# Recognition of a Cupin Strand Surface by a Two-Helix Minibinder

## The target and its site

The target is a cupin type-2 domain-containing protein from Burkholderiales; cupins are known for their small β-barrel fold. The binder is a 63-residue minibinder that meets the target mainly through two helices and the loop joining them. Every statement about structure or binding below comes from computation, not from experiment.

Target sequence: MDVLFTAPAIRLIAQGHGPSQCVPWHSHDNISDAFFCLSGRLRIATRAPDRIVLLDPGDSHTVPPGVAHFVSGEAGRPCEMLIVQGVGAYNYVAE

Starting binder sequence: QRRMSAREIYLRFVRALGKAIREYAPGEVTEEDHREMVYLARLYLREVDPDLFVFELPEEEAN

Computed backbone of the complex, before any changes:
């Protein structure tokens, strides 16, 4: 994970996953995550609403504050993404 | 099977970033910071996969 840019209201993050790597179930109290797929295929699972979103390169999806999500490469395959995190104090609530 | 070009991926990212700023950080991100994020993302994409993101930088960014 590389933080490419940071400012009070916004961060730009680059993140890759190798085989079977993931970001476990979590949420953020105050920030949105806009995921943008660069390579591979991203799988974003959410709770409340219960949803699975698949992103191909060029696709994006935003997870709002308070929504638990699990991020992986589809089928455990490698992937690469950019994440735009915006507004509020950053935190990580393990779920 | 046709894959999306690096130029199209970059342009889609620029659009997604603008959308995220308008929806979640309206009035909170300066134009300068917005441009810096676009520039840094472009540099990152060229570093990760030069074949995927082969296109010219603007003259002012090549300073």
């Amino acid at each position: 994970m590389d933080v490419l840019f940071t400012a009070p209201a916004i961060r730009l993050i680059a993140q890759g996953h190798g085989p079977s790597q993931c970001v476990p179930w979590h949420s953020h109290d105050n920030i949105s995550d806009a995921f943008f797929c660069l390579s591979g295929r991203l799988r974003i699972a959410t709770r409340a609403p219960d949803r699975i979103v698949l992103l191909d390169p060029g696709d994006s999806h935003t997870v709002p504050p308070g929504v638990a999500h699990f991020v992986s490469g589809e089928a455990g395959r490698p992937c690469e993404m950019l994440i735009v995190q915006g507004v509020g104090a950053y935190n990580y609530v393990a779920e | 099977q046709r894959r999306m070009s690096a130029r199209e991926i970059y342009l889609r990212f620029v659009r997604a970033l603008g959308k995220a700023i308008r929806e979640y950080a309206p009035g909170e991100v300066t134009e300068e910071d917005h441009r810096e994020m676009v520039y840094l993302a472009r540099l990152y994409l060229r570093e990760v996969d030069p074949d995927l993101f082969v296109f010219e930088l603007p003259e002012e960014e090549a300073n």

The site lies mostly on target strands. Its greasy part includes F5, I10, L12, F36, L38, L82 and V84, while D59, S60, S32, T62 and E80 supply charge and polarity. In the starting model, binder helix 1 set F13 among L12, F36, L82 and V84, and R12 formed a salt bridge with D59. On helix 2, M37 covered F5, I10 and L12, and Y44 reached L4, A14, L38, L82 and E80.

## Two helix positions: 16 and 44

The first variant combined A to N at position 16 with Y to K at position 44. Binding of this binder to the target, given both substitutions, was predicted to stay about level, so the parent sequence was kept. A16, on helix 1, had made only slight contact with F36 and S60; N16 hydrogen-bonded to S60. On helix 2, K44 still lay against L4, A14 and L82 but lost Y44's contact with L38 and its hydrogen bond to E80. The polar gain at one position may have offset the loss at the other, though the pair cannot show this.

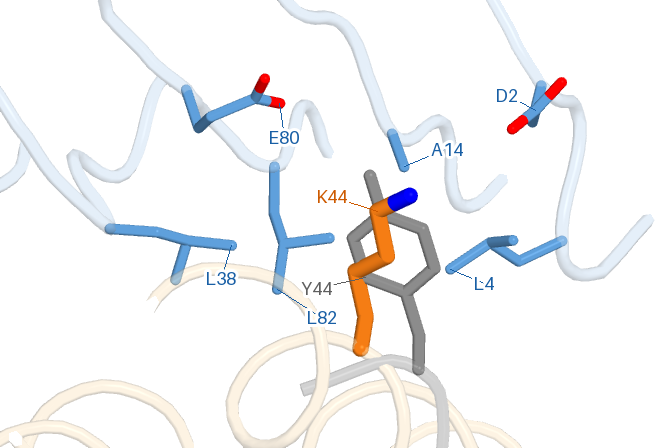
Y to K at position 44 of the binder, with the old side chain in gray, the new one in orange, and target residues including L4, L38, E80 and L82 in blue. Only one of the repeated predictions is pictured each time, with dashes for its possible hydrogen bonds; the text counts only contacts that most of the models share.

## The interhelix loop and its flanks

Next came Y to I at position 24, near the end of helix 1, and E to R at position 28, in the loop. In the presence of both substitutions, binding to the target appeared enhanced in the calculations, and the pair was carried forward. I24 kept Y24's contacts with S32 and T62 and added G86. R28 stayed against A9, as E28 had. The salt bridge from R12 to D59 disappeared, so the predicted gain did not depend on it. An aliphatic side chain plausibly suits the contacts around position 24, but the pair does not separate the two effects.

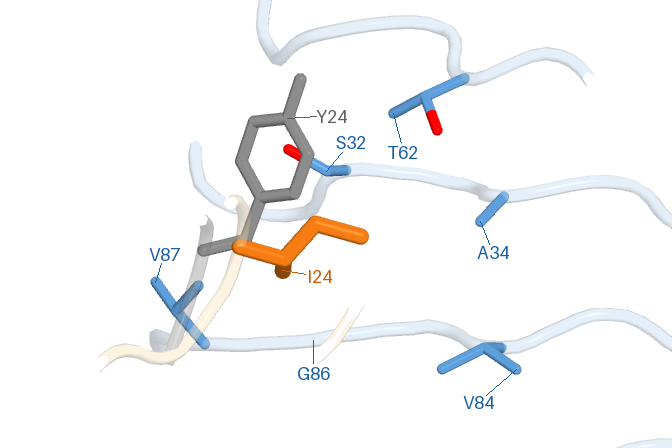
Y to I at position 24 of the binder, beside target residues S32, T62, V84 and G86.

Variant V to L at position 29 with Y to M at position 44, scored against the target: a large predicted loss in affinity. The parent sequence stood. V29, in the loop, had touched I10, and Y44 had held its cluster around L38 and L82. The model offered no trustworthy placement for the new side chains, so their contacts cannot be read. Methionine lacks tyrosine's ring and hydroxyl, which may have mattered, but the loss cannot be assigned to either position.

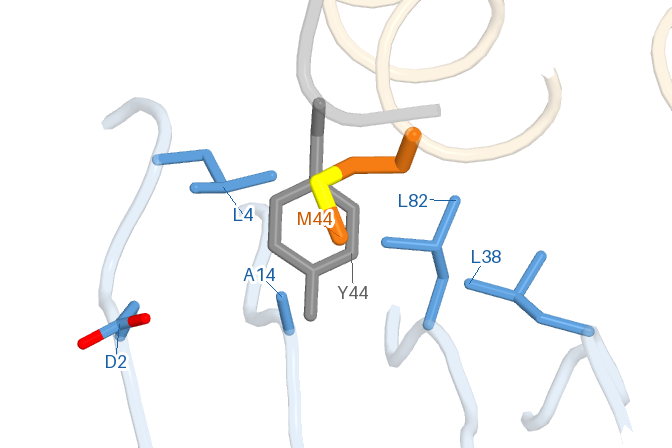
Y to M at position 44 of the binder, beside target residues L4, A14, L38 and L82.

The following variant carried R to K at position 28 and L to M at position 45. Our calculations indicated that this pair was roughly neutral toward complex formation with the target, and it was not adopted. K28 rested on A9 just as R28 had, and M45, on helix 2, kept L45's contact with L38. Each change preserved the general character of its side chain, positive in one case and hydrophobic in the other, which probably explains the small effect.

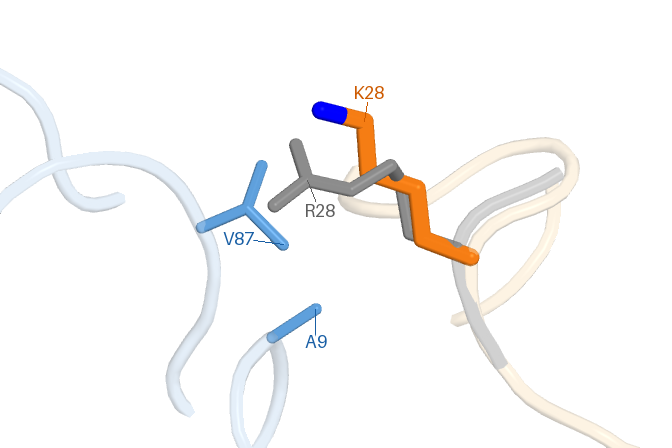
R to K at position 28 of the binder, beside target residues A9 and V87.

Introduce A to S at position 25, and what you get is a predicted decline in binding; A25 was retained. This loop alanine had only grazed A9 and V87. S25 hydrogen-bonded to the backbone of both, yet the variant still ranked lower. Elsewhere, I9 and R12 of the binder lost contact with F36, although R12 regained its salt bridge with D59. The added hydrogen bonds evidently did not compensate, and the contacts do not settle why.

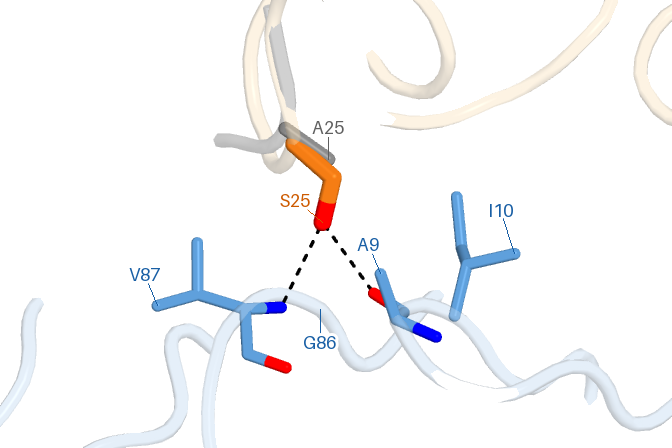
A to S at position 25 of the binder, beside target residues A9, I10, G86 and V87.

With F to M at position 13 and I to Q at position 24, both on helix 1, this binder was predicted to grip the target far worse. The parent sequence was unchanged. F13 had filled a pocket of contacts with L12, F36, L82 and V84, and I24 had touched S32, T62 and G86. No reliable arrangement emerged for either replacement. Losing an aromatic ring and placing a polar amide where an aliphatic group had been are both plausible causes, but they were tested together.

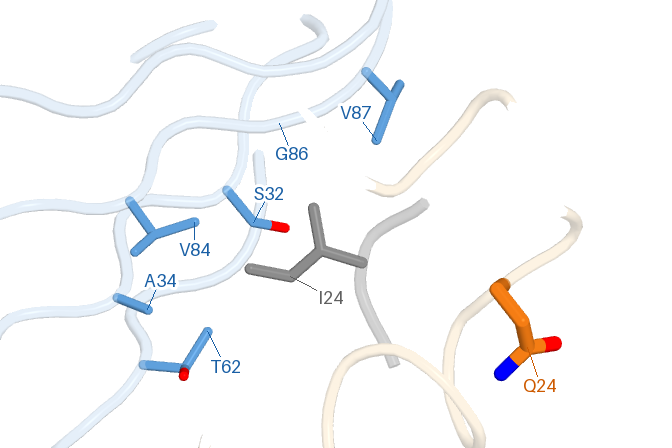
I to Q at position 24, with the variant laid onto the earlier design's pose, beside target residues S32, T62, V84 and G86.

R to Y at position 28 was then paired with V to A at position 48, near the end of helix 2. Binding of this binder to the target, given the two substitutions, was predicted to drop sharply, and neither was kept. Y28 held A9 and added V87, whereas A48 lost V48's contact with E80. The smaller alanine side chain probably accounts for that lost contact. Whether it accounts for the poorer ranking is unclear, since the tyrosine arrived with it.

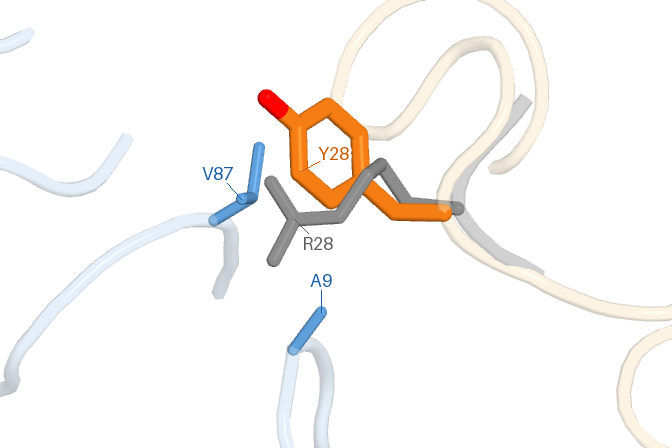
R to Y at position 28 of the binder, beside target residues A9 and V87.

In the presence of I to V at position 24 alone, predicted binding to the target appeared greatly diminished, so I24 remained. V24 kept S32 and G86 and gained I10, but no longer reached T62. Contacts from I9 and R12 to F36 also vanished. Valine is shorter than isoleucine, which may explain the missing T62 contact. The size of the predicted loss is greater than these changes readily explain.

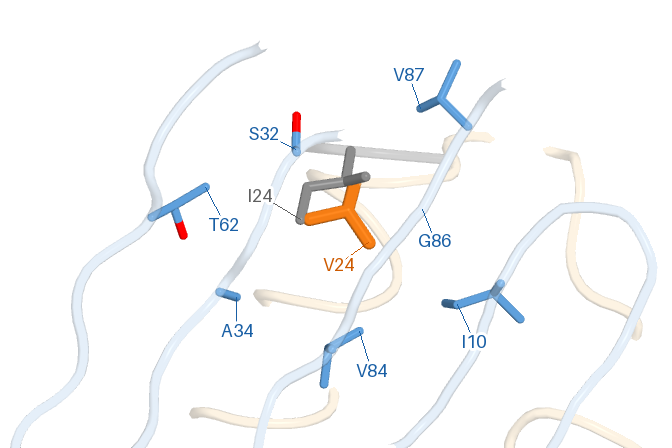
I to V at position 24 of the binder, beside target residues I10, S32, T62 and G86.

## The exposed strand face under helix 2

Variant M to T at position 37, scored against the target: a predicted loss in affinity. M37 was therefore kept. Its side chain had spanned F5, I10 and L12, and T37 reached only L12. Threonine is shorter and more polar than methionine, a likely reason for the reduced hydrophobic contact. The salt bridge between R12 and D59 reappeared here too, without rescuing the ranking.

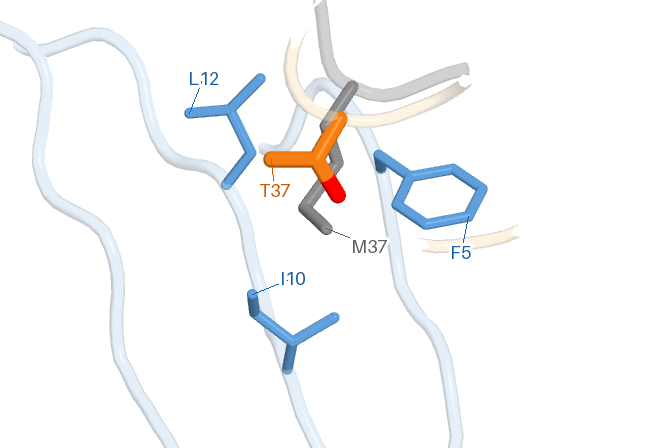
M to T at position 37 of the binder, beside target residues F5, I10 and L12.

One turn of attention along the same helix brings up E to L at position 36. Our calculations indicated that this substitution was close to neutral toward complex formation with the target, and the parent sequence was left as it was. Both E36 and L36 lay against F5. F13 lost contact with L12 and V84 in the new model, so any benefit from a more hydrophobic partner for F5 may have been offset there.

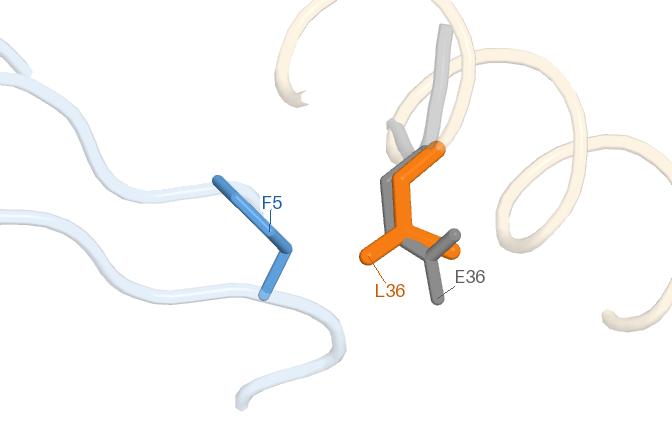
E to L at position 36 of the binder, beside target residue F5.

Introduce M to Y at position 37, and what you get is a steep predicted decline in binding; methionine again stayed. The model no longer placed the side chain with confidence, leaving no dependable contacts to compare with those M37 made to F5, I10 and L12. Tyrosine is bulkier and more rigid than methionine, and may not have fitted this patch.

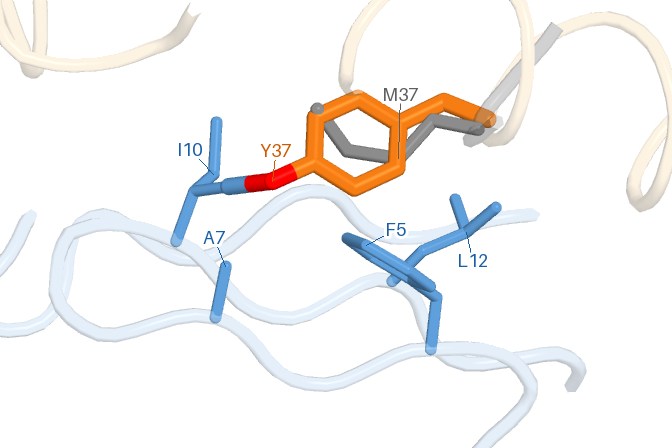
M to Y at position 37 of the binder, beside target residues F5, A7, I10 and L12.

## The polar edge of helix 1 and the end of helix 2

On helix 1, R to K at position 12 was joined by A to N at position 16. With these substitutions, this binder was predicted to grip the target better, and both entered the parent sequence. R12 had touched F36 and G58; K12 met G58 and D59 and formed a salt bridge with D59. A16 had touched only F36, while N16 added S60 and a hydrogen bond to the backbone of G58. Opposite charges and matched polarity suit this edge, although the gain belongs to the pair.

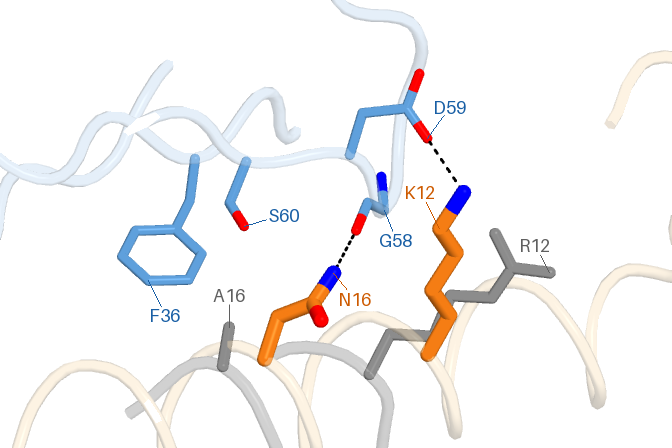
R to K at position 12 and A to N at position 16 of the binder, beside target residues F36, G58, D59 and S60.

In the loop after helix 2, D to N at position 49 was tried alone. Binding of this binder to the target, given this substitution, was predicted to rise, and N49 was carried forward. D49 had come only marginally near L38. N49 formed a hydrogen bond to the backbone of L38. Replacing a charged carboxylate with a neutral amide probably made this polar contact easier to satisfy.

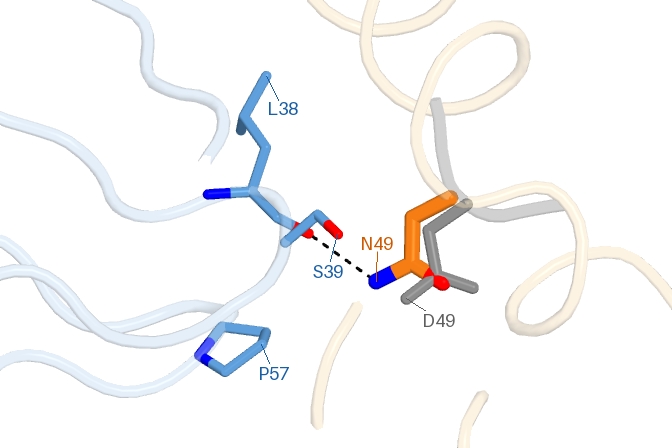
D to N at position 49 of the binder, beside target residues L38, S39 and P57.

## The hydrophobic center and its supports

M to L at position 37 came next. In the presence of this substitution, predicted binding to the target appeared essentially unaffected, and M37 was retained. In the current parent, M37 touched F5 and I10; L37 touched both and added L12. The two side chains are similarly hydrophobic, which fits the small difference.

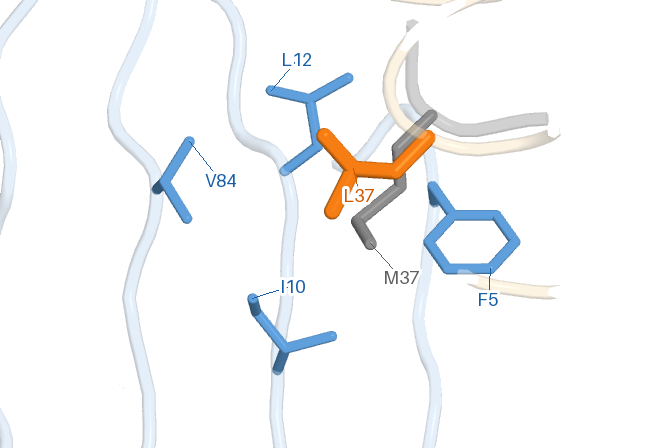
M to L at position 37 of the binder, beside target residues F5, I10, L12 and V84.

Variant M to L at position 37 with R to G at position 42, scored against the target: a predicted loss in affinity. Neither change was adopted. L37 made the same contacts as when tested alone, and neither R42 nor G42 held any steady contact with the target. Because M to L alone had been about neutral, the loss points to G42. Glycine tends to loosen helices, so an effect on helix 2 itself is a reasonable inference.

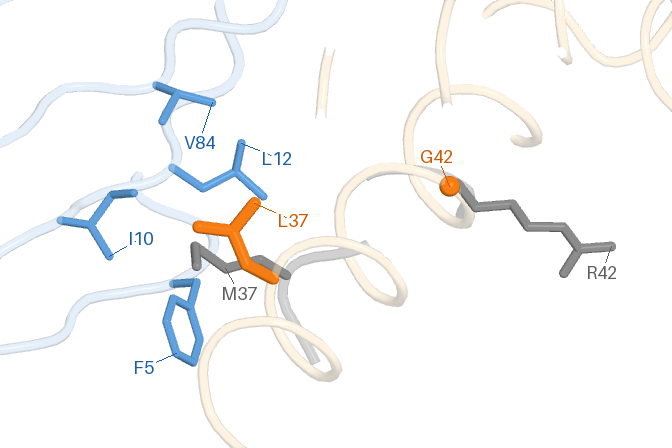
M to L at position 37 and R to G at position 42 of the binder, beside target residues F5, I10, L12 and V84.

The same M to L at position 37 was also combined with Y to K at position 44. Our calculations indicated that this pair was about neutral toward complex formation with the target, and the parent sequence persisted. L37 again covered F5, I10 and L12. K44 kept L4, A14 and L82 but gave up L38 and the hydrogen bond to E80. Since L37 alone had little effect, K44 appears tolerated here; the lost contacts do not explain why it cost so little.

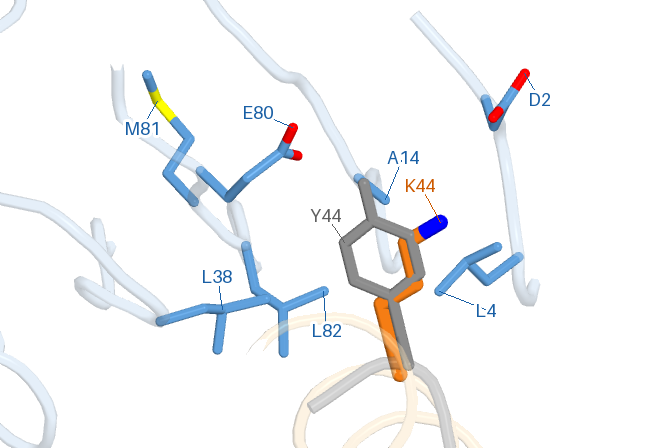
Y to K at position 44 of the binder, beside target residues L4, A14, L38, E80 and L82.

Introduce F to Q at position 13 and D to M at position 33, and what you get is a severe predicted decline in binding. Both original residues stayed. F13 had been in contact with F36, L38 and L82, and D33, on helix 2, with F5. Neither new side chain received a dependable position. Glutamine's polar amide is a poor match for F13's hydrophobic surroundings, a likely contributor, but D33 changed at the same time.

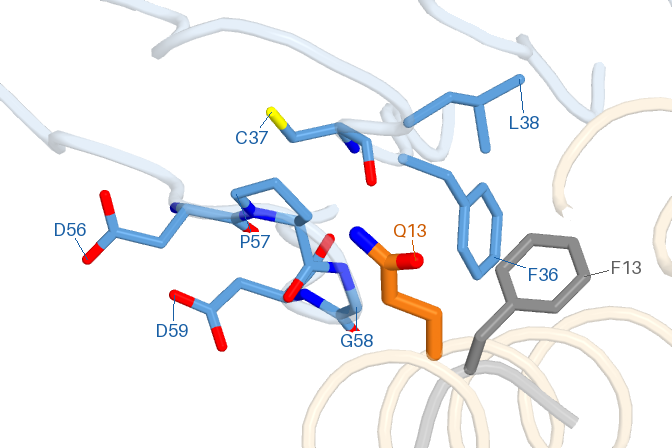
F to Q at position 13, with the variant laid onto the earlier design's pose, beside target residues F36, L38, P57 and G58.

With I to F at position 21 on helix 1, this binder was predicted to grip the target worse, and I21 was kept. F21 retained I10 and gained V84, while M37 gained L12. More contacts thus accompanied a poorer ranking. The larger aromatic ring may have been harder to accommodate, but the contacts do not show it.

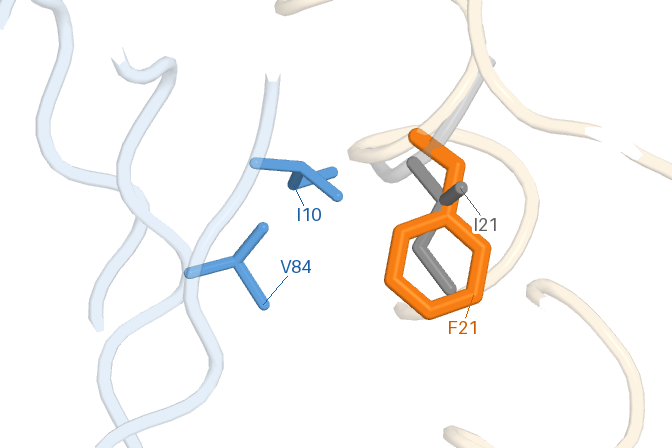
I to F at position 21 of the binder, beside target residues I10 and V84.

The best design overall was therefore the parent sequence carrying I24, R28, K12, N16 and N49, predicted to bind far better than the starting design.

Final binder sequence: QRRMSAREIYLKFVRNLGKAIREIAPGRVTEEDHREMVYLARLYLREVNPDLFVFELPEEEAN

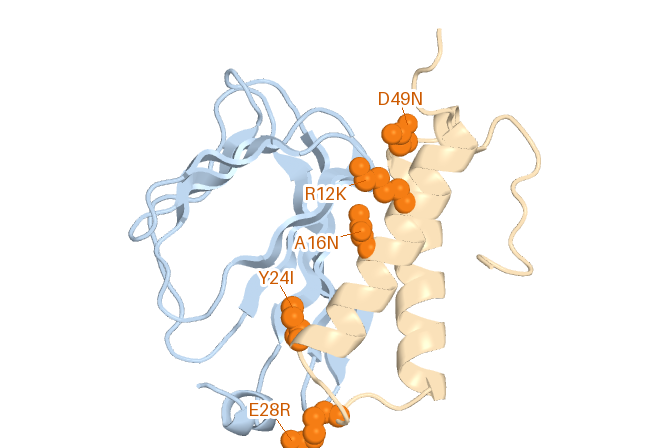
The whole final complex, with the target in pale blue, the binder in pale orange, and the side chains that differ from the start as orange spheres.

## What this target wants from a binder

The predictions favor a hydrophobic center with polar contacts at its edges. At position 13, they favor keeping phenylalanine against F36, L38 and L82; both replacements fared far worse, though each came with a second change. Position 37 calls for a flexible or branched aliphatic side chain over F5 and I10: methionine and leucine ranked alike, threonine worse and tyrosine far worse. Isoleucine is favored at position 24, where even valine alone was costly, and at position 21, where phenylalanine was a step down.

Around D59, G58 and S60, lysine at position 12 and asparagine at position 16 were favored as a pair. A salt bridge to D59 was not sufficient by itself, since it also appeared in weaker-ranked variants. At position 49, asparagine facing the backbone of L38 is the clearest polar gain, because it was tested alone.

Some positions look more forgiving. Position 36 accepted glutamate or leucine against F5, and position 44 accepted tyrosine or lysine, while methionine there failed only in company with another change. Arginine or lysine suited position 28 beside A9; the case against tyrosine is confounded by V48A.

The predictions advise against serine at position 25, despite its new hydrogen bonds, and probably against glycine at position 42, even though that residue never touches the target. Counting contacts is not enough: a substitution must also suit its surroundings and leave the rest of the binder well placed.